The starting design is a 114-residue nanobody set against a transglycosylase from Bacillaceae.

Target sequence: MPNVKCDHCANEFEINYQTRTIERDIQLAYFICPNCKQEYHSFYTNAKIRARQDKINELWTKARTTPNQIKVKQIIRRIDGLVEQNKQEMNRLREQYEASN

Starting nanobody: QVQLVETGGGLVQPGGSLRLSCTASGFPFFFNFMTWYRQAPGKQRELVAVISYDGKLTNYTDSVRGRFTISRDNTKNMVYLQMNSLKPEDTAVYYCNVYGGDSWGQGTQVTVSS

Predicted complex (target, then binder):
Amino acid sequence: MPNVKCDHCANEFEINYQTRTIERDIQLAYFICPNCKQEYHSFYTNAKIRARQDKINELWTKARTTPNQIKVKQIIRRIDGLVEQNKQEMNRLREQYEASN
Amino acid sequence: QVQLVETGGGLVQPGGSLRLSCTASGFPFFFNFMTWYRQAPGKQRELVAVISYDGKLTNYTDSVRGRFTISRDNTKNMVYLQMNSLKPEDTAVYYCNVYGGDSWGQGTQVTVSS
Repeated sequence: MPNVKCDHCANEFEINYQTRTIERDIQLAYFICPNCKQEYHSFYTNAKIRARQDKINELWTKARTTPNQIKVKQIIRRIDGLVEQNKQEMNRLREQYEASN
Repeated sequence: QVQLVETGGGLVQPGGSLRLSCTASGFPFFFNFMTWYRQAPGKQRELVAVISYDGKLTNYTDSVRGRFTISRDNTKNMVYLQMNSLKPEDTAVYYCNVYGGDSWGQGTQVTVSS
């Protein structure tokens, strides 16, 4: 993980994502500057988003070990579709919770 | 697979500005750090700037700190590098990538010369 600079205290650190449940199946991913304790709210997920990410990770591992390039292209197309679905749903969640954070 | 397209380079005088753009697709994860690198003739590719997935935190190599600004727009899958107060030493081909990526685009040439 690359080092980032805290915009509150200028400390450089590696981001370590943590999660907490805010309601039902909604989780907030956040991180904290270890020096000044500034909290950064990064993104929201639900169970469907997390399951889709697990499938994306599985497909990526399969693509890296598949010798048939036609099959690899098919797998990558599936990954792209799932990634786009997750981006759209994560954006909807961000808009829903933006004012309440 | 991963496709990276850099644009916005050009010829500029010292003290001038340029804004580079990058589109990136084919990522296996939507959680990624995006980076700008540059490579001058005869030198190794060096990291210039990094930005967290959510755009909230960044870092820069010392030679560009205060002059360059990395940003991103996740809804458009775009990453940007605003380069101000350009110096001849900034002359290079600029590349974007995910952090740790091993696939590269063609880059965009930035030339700072009188």

Numbering runs sequentially along each chain, not by an antibody scheme. All structures and binding outcomes here are computed predictions, not measurements.

The binder's CDR1 lies against the target's helices, with Phe30 on target Asn86, Lys87 and Met90. CDR2 follows the target's strands, and CDR3 reaches its N-terminus. Each round edits the incumbent, the best binder so far.

Problem, round 1. Does F30Y/F31W/L57G make the association less stable?

Solution. Yes, it is predicted to be less stable. The CDR1 edits enlarge rings that lie against target Met90. In CDR2, glycine removes the leucine nestled among target Val4, Cys6, Asp7, Phe13, Phe31 and Tyr40, plausibly emptying a largely hydrophobic site. The variant cannot be placed reliably, so the starting design stays.

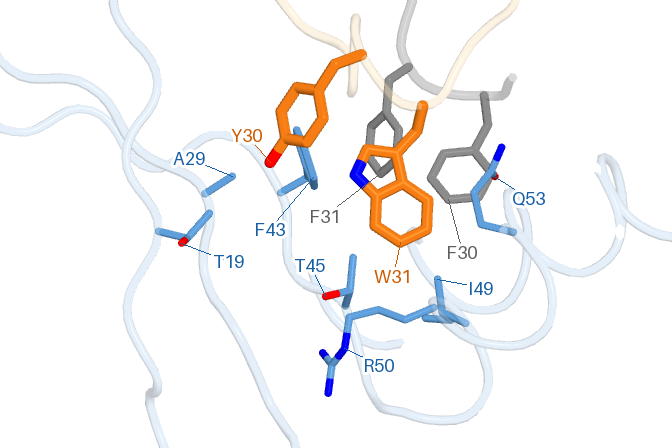
F31W and F30Y near target Phe43, Ile49 and Gln53, with old side chains gray, new ones orange and target residues blue. Each close-up shows one of several predicted models, with close polar atoms joined by dashes; some don't hold up in repeat predictions, and the text doesn't count them.

Problem, round 2. With G26T/F33H/L57F, would the complex be more or less stable?

Solution. Less stable, by prediction. In CDR1, Gly26 only grazes the target, while Phe33 covers target Met1, Pro2 and Ile15. Phenylalanine keeps binder position 57 hydrophobic but may be the wrong shape. No dependable pose emerges to test that idea.

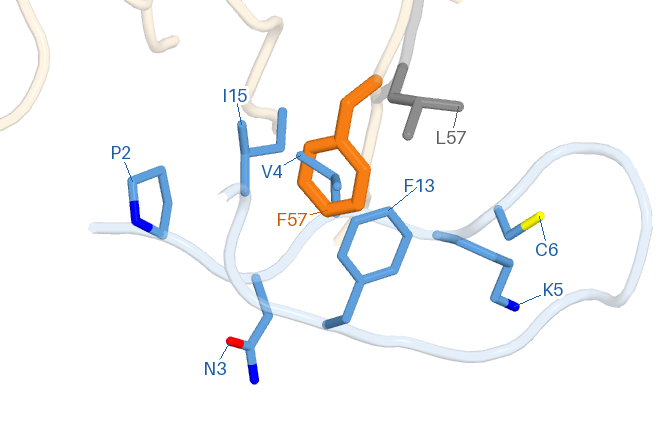
L57F, laid onto the earlier pose, near target Val4, Cys6 and Phe13.

Problem, round 3. How does F31Q/F33Y/L57Y affect the favourability of binding?

Solution. Predicted favourability goes down. All three edits add polar groups at largely nonpolar contacts, including binder Phe31's with target Phe43 and Met90. Burying such groups can be costly, though the new placement is too uncertain to show it.

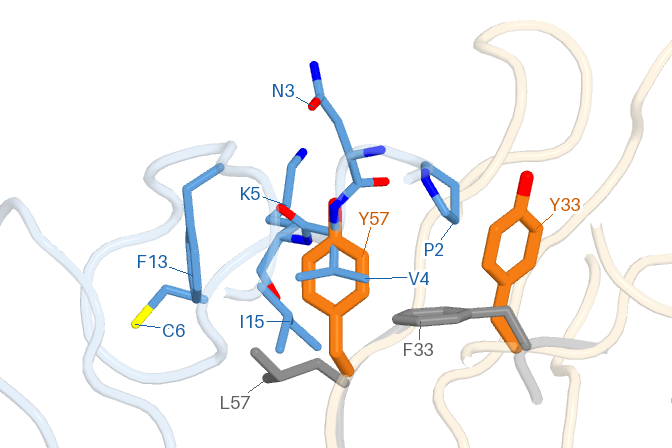
L57Y and F33Y, laid onto the earlier pose, near target Pro2, Val4 and Ile15.

Problem, round 4. Is P28I/F33D/D54N/Y99R tolerated without loss of affinity?

Solution. Yes, and predicted affinity improves greatly. Binder Asp33 trades the old ring's contacts for a hydrogen bond to target Tyr17. In CDR2, Asn54 bonds to the backbone of target His41 instead of to Ser42, while neighbouring Lys56 loses its own bond there. In CDR3, Arg99 keeps the contacts with target Met1 and Pro2, and in CDR1, Ile28 gives up proline's contact with target Trp60.

Binder Thr35 and Leu47 now reach target Pro2, and Val50 reaches target Val4. Removing the bulky ring may let this face settle closer, but no edit is isolated. All four carry forward.

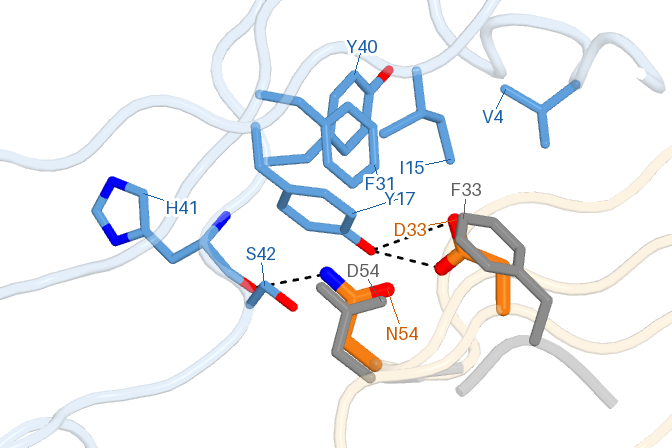
F33D and D54N near target Tyr17, His41 and Ser42.

Problem, round 5. What would you anticipate from F27Y/N54E/L57K/T58F?

Solution. A large predicted decline. Binder Phe27, in CDR1, rests on target Trp60 and Ile79, and Thr58, in CDR2, pairs backbones with target Lys5. Between them, the edits put charges at the His41 contact and in Leu57's mostly nonpolar site. The latter looks costly, but no trustworthy pose confirms it.

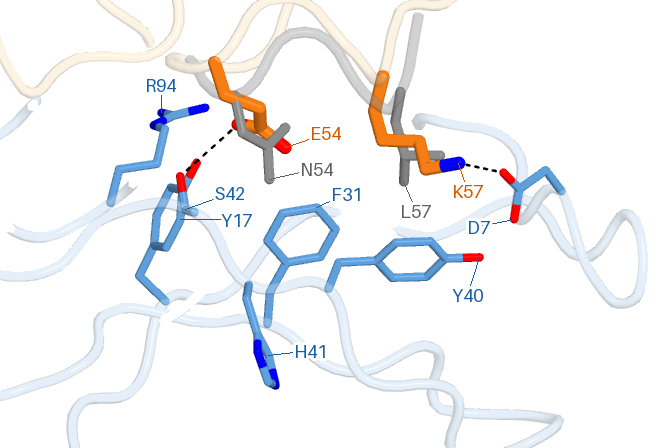
L57K and N54E near target Asp7, Phe31, Tyr40 and His41.

Problem, round 6. Following F30Y/N54R/L57S/G100A, how does the binder compare with the incumbent?

Solution. It is predicted to bind far worse, and its placement is unresolved. Gly100, in CDR3, only skims the target's N-terminus, whereas binder Phe30 and Leu57 make broad contacts. Serine is probably too small and polar to replace that leucine, though the other edits may contribute.

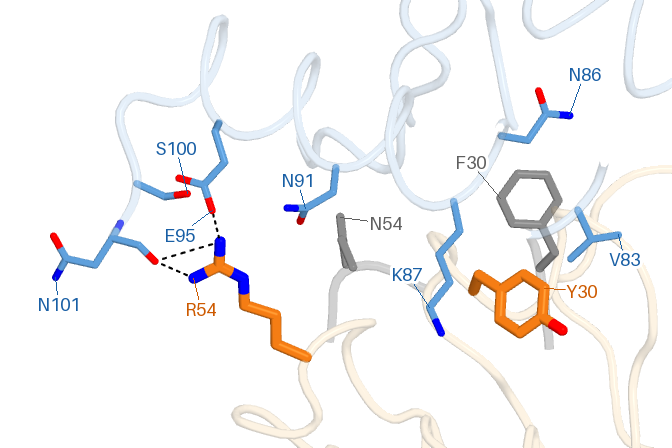
F30Y and N54R, with target Val83, Asn86, Lys87 and Glu95 drawn.

Problem, round 7. Does S52N/N54D/R99Y make the association less stable?

Solution. Yes, much less stable in the prediction. In CDR2, Asn52 leaves serine's partner, target Phe31, for Ile15 and a hydrogen bond to Tyr17. Binder Asp54 and Tyr99 recover their starting contacts, while the Thr35 contact with target Pro2 and the Val50 contact with target Val4 disappear. This suggests that Asp33 does not secure the closer fit regardless of its neighbours.

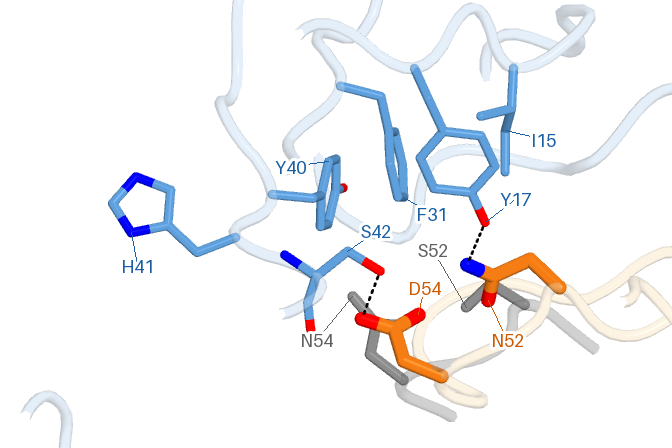
N54D and S52N near target Ile15, Tyr17 and Ser42.

Problem, round 8. With S52Y/Y53W/K56N/R99F, would the complex be more or less stable?

Solution. Far less stable, as modelled. In CDR2, Ser52, Tyr53 and Lys56 touch target Phe31, Phe43 and Tyr40 respectively. Larger rings could crowd this aromatic surface, and Phe99 removes a charge beside the target's N-terminus. With no credible pose, the cause stays open.

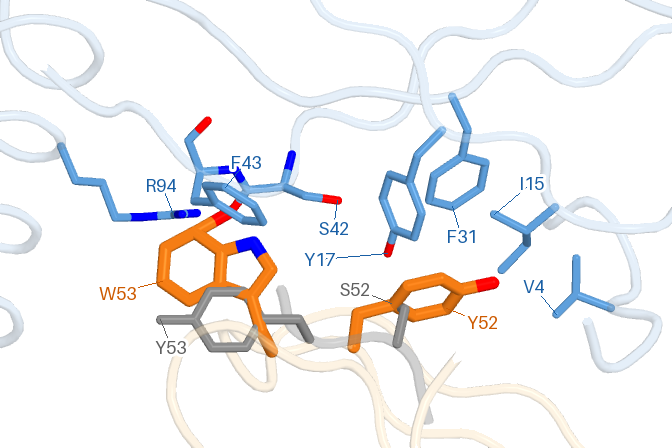
Y53W and S52Y near target Ile15, Phe31 and Phe43.

Problem, round 9. How does S52V/N54R/G100P affect the favourability of binding?

Solution. Computed favourability drops sharply. Binder Val52 meets target Val4 and Ile15, and Pro100 makes no lasting contact. Arg54 bonds to the backbone of target His41 and Ser42 and forms a salt bridge with Glu98, but sits near the like charge of target Arg94. Binder Phe30, Phe31 and Tyr53 lose target Asn86, Gln53 and Phe43 respectively. Repulsion and disturbed packing may outweigh the new bonds.

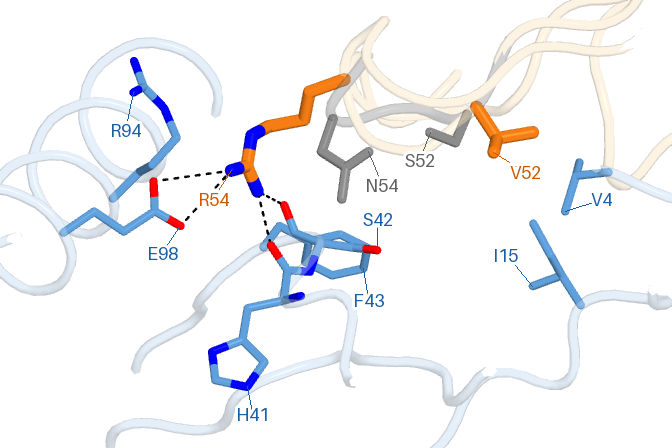
N54R and S52V near target Val4, His41, Arg94 and Glu98.

Problem, round 10. Is F31M/D33G/N59D tolerated without loss of affinity?

Solution. No, much predicted affinity is lost. Methionine replaces the binder ring on target Phe43, and glycine removes the side chain bonded to target Tyr17. In CDR2, Asn59 bonds to target Glu12 and the Asn3 backbone; aspartate cannot donate likewise and could repel Glu12. This is inference, as no firm pose is found.

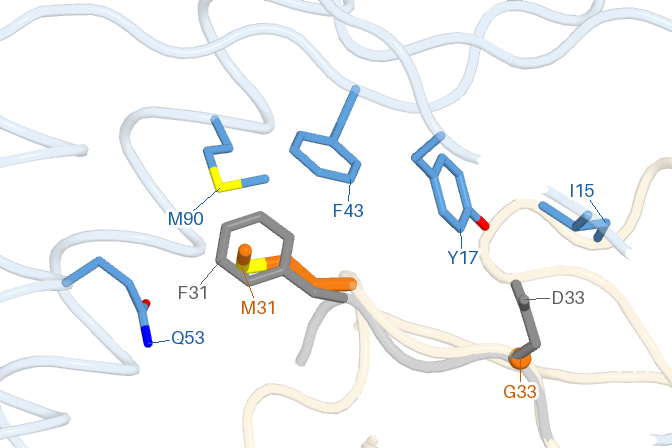
F31M and D33G, laid onto the earlier pose, near target Tyr17, Phe43 and Met90.

Problem, round 11. What would you anticipate from F27W/T58D/N59L/R99N?

Solution. A steep predicted decline, with no reliable placement. Binder Trp27 adds bulk by target Trp60, and Asn99 shortens the reach to the target's N-terminus. Leu59 cannot make asparagine's side-chain hydrogen bonds, and Asp58 favours strands less than threonine, so pairing with target Lys5 may suffer.

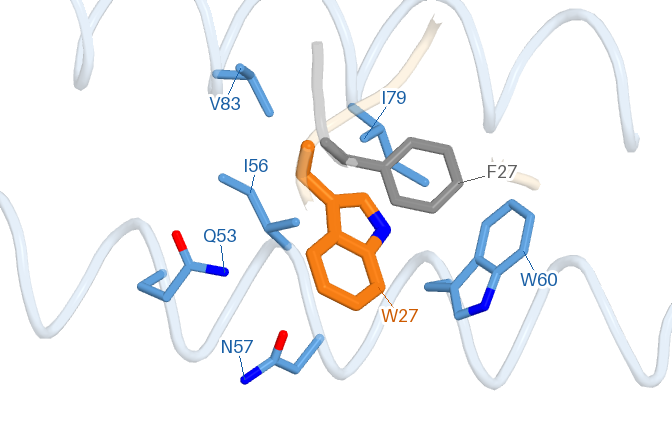
F27W, laid onto the earlier pose, near target Ile56, Trp60 and Ile79.

Problem, round 12. Following F27W/F31R/V50A/L57Y, how does the binder compare with the incumbent?

Solution. Its predicted binding is far worse. Binder Arg31 brings charge toward target Phe43 and Met90, Ala50 trims the CDR2 side chain covering target Pro2 and Val4, and positions 27 and 57 grow. Any could spoil hydrophobic packing, and the pose is too doubtful to say which.

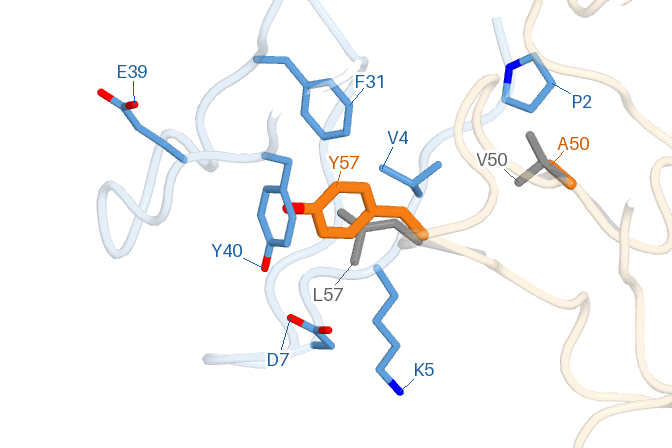
L57Y and V50A, laid onto the earlier pose, near target Pro2, Val4 and Tyr40.

Problem, round 13. Does F30P/V50N/N54Q/K56H make the association less stable?

Solution. Yes, the model makes it much less stable. Proline removes the binder ring spanning target Val83 to Met90, and Asn50 puts an amide against target Pro2 and Val4. Gln54 and His56 alter the contacts with target His41 and Tyr40. Lost nonpolar contact is plausible, but no convincing pose supports it.

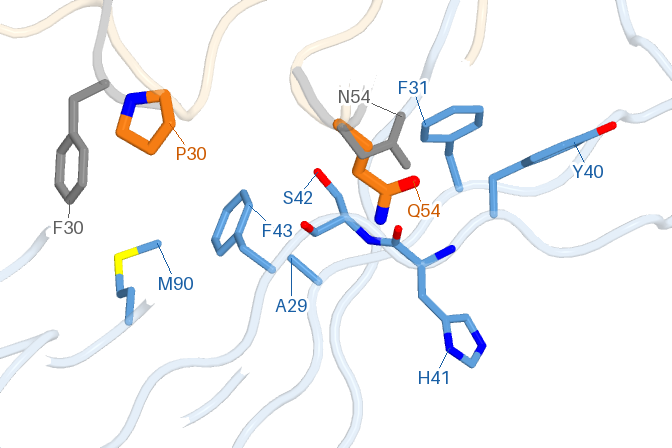
F30P and N54Q, laid onto the earlier pose, near target His41, Phe43 and Met90.

Problem, round 14. With F29Y/F31L/G100R, would the complex be more or less stable?

Solution. More stable, by prediction. In CDR1, Leu31 keeps target Phe43 but gives up Gln53 and Met90. Neither Tyr29, also in CDR1, nor Arg100 touches the target consistently, and binder Arg99 loses target Pro2. These changes do not explain the gain. All three edits join the incumbent.

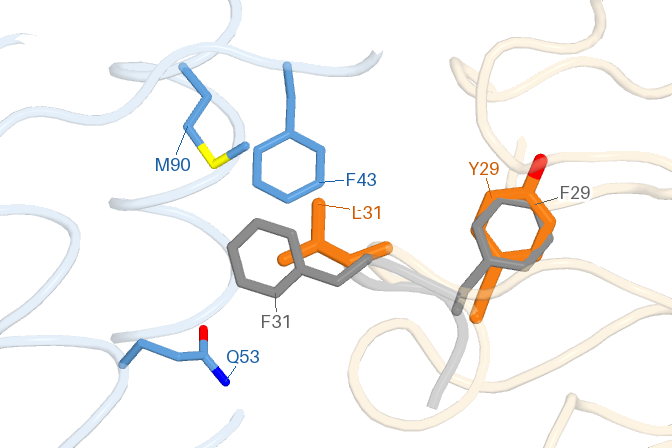
F31L and F29Y, with target Phe43, Gln53 and Met90 drawn.

Problem, round 15. How does L31F/S52N/N54D/R99Y affect the favourability of binding?

Solution. Predicted favourability falls steeply. In this incumbent, Arg99 forms a salt bridge with target Glu14 and bonds to the Ile15 backbone. Tyr99 bonds to the backbone of target Pro2 and Ile15 but cannot pair charges. Binder Asp54 swaps target His41 for a salt bridge with Arg94, while binder Phe31 and Asn52 make little contact. As in round 7, the edits at 52, 54 and 99 cannot be separated.

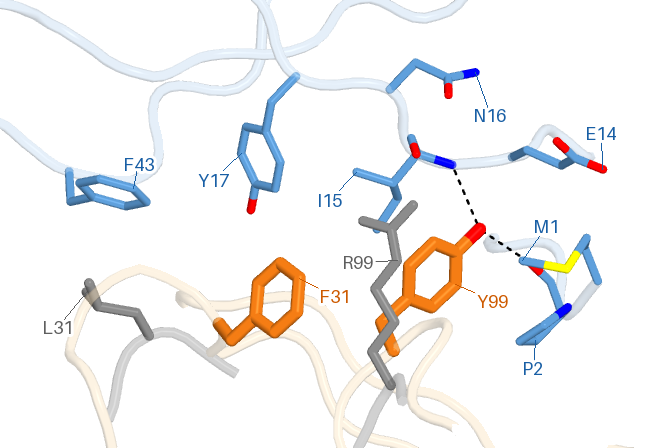
R99Y and L31F near target Pro2, Glu14, Ile15 and Phe43.

Problem, round 16. Is F27L/F30W/T35F/R99H tolerated without loss of affinity?

Solution. No, predicted affinity falls greatly, and the binder shifts. Its Leu27 loses target Ile56, Trp60 and Ile79, while Trp30 merely brushes target Gln53. Phe35, in CDR1, keeps target Pro2, and His99 keeps only target Met1. Losing both aromatic contacts with the helices and the salt bridge may account for the drop.

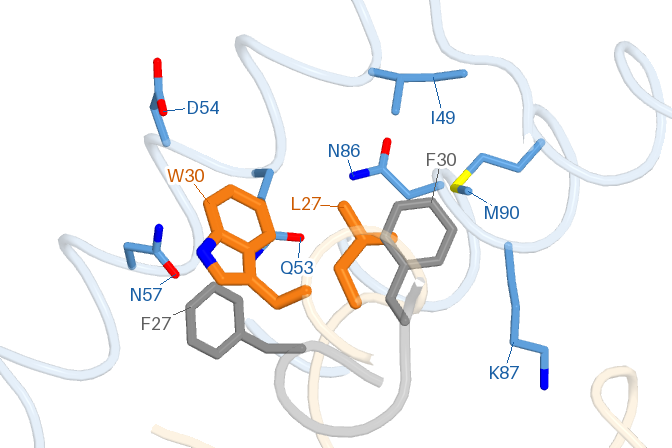
F27L and F30W, with the old binder laid onto the new pose, near target Gln53, Lys87 and Met90.

The best design overall comes from round 14 and carries P28I/F29Y/F31L/F33D/D54N/Y99R/G100R. It is predicted to bind far better than the start, with moderate confidence in its interface.

Final nanobody: QVQLVETGGGLVQPGGSLRLSCTASGFIYFLNDMTWYRQAPGKQRELVAVISYNGKLTNYTDSVRGRFTISRDNTKNMVYLQMNSLKPEDTAVYYCNVRRGDSWGQGTQVTVSS

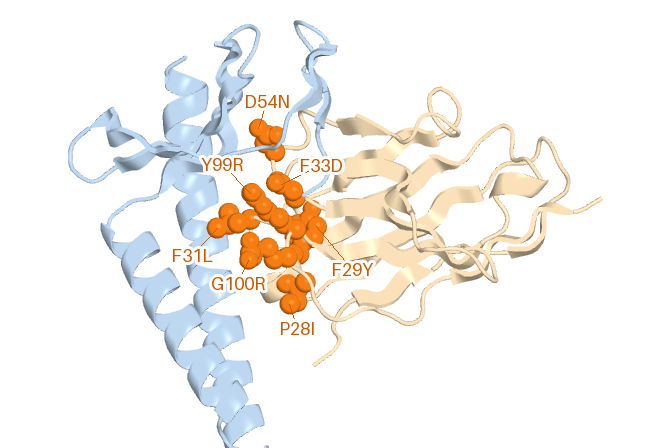
The final complex, with the target pale blue, the binder pale orange and side chains that differ from the start as orange spheres.

Since edits always come in groups, advice on single positions is inferred. Against the target's helices, the predictions favor phenylalanine at binder positions 27 and 30, with Leu31 sufficing beside target Phe43. Along the strands, they favor Leu57 in its hydrophobic site, Thr58 pairing with target Lys5, and neutral amides at 54 and 59 for hydrogen bonds to target His41, Asn3 and Glu12. Toward the N-terminus, they favor Val50 on target Pro2 and Val4, Asp33 bonded to target Tyr17, and Arg99 paired with target Glu14.

They disfavor every tested variant that replaces binder Leu57, Phe27, Phe30 or Asn59, enlarges Ser52, or exchanges Arg99. Avoid adding a salt bridge at the expense of surrounding contacts, since both variants that gain one at position 54 are predicted to bind far worse.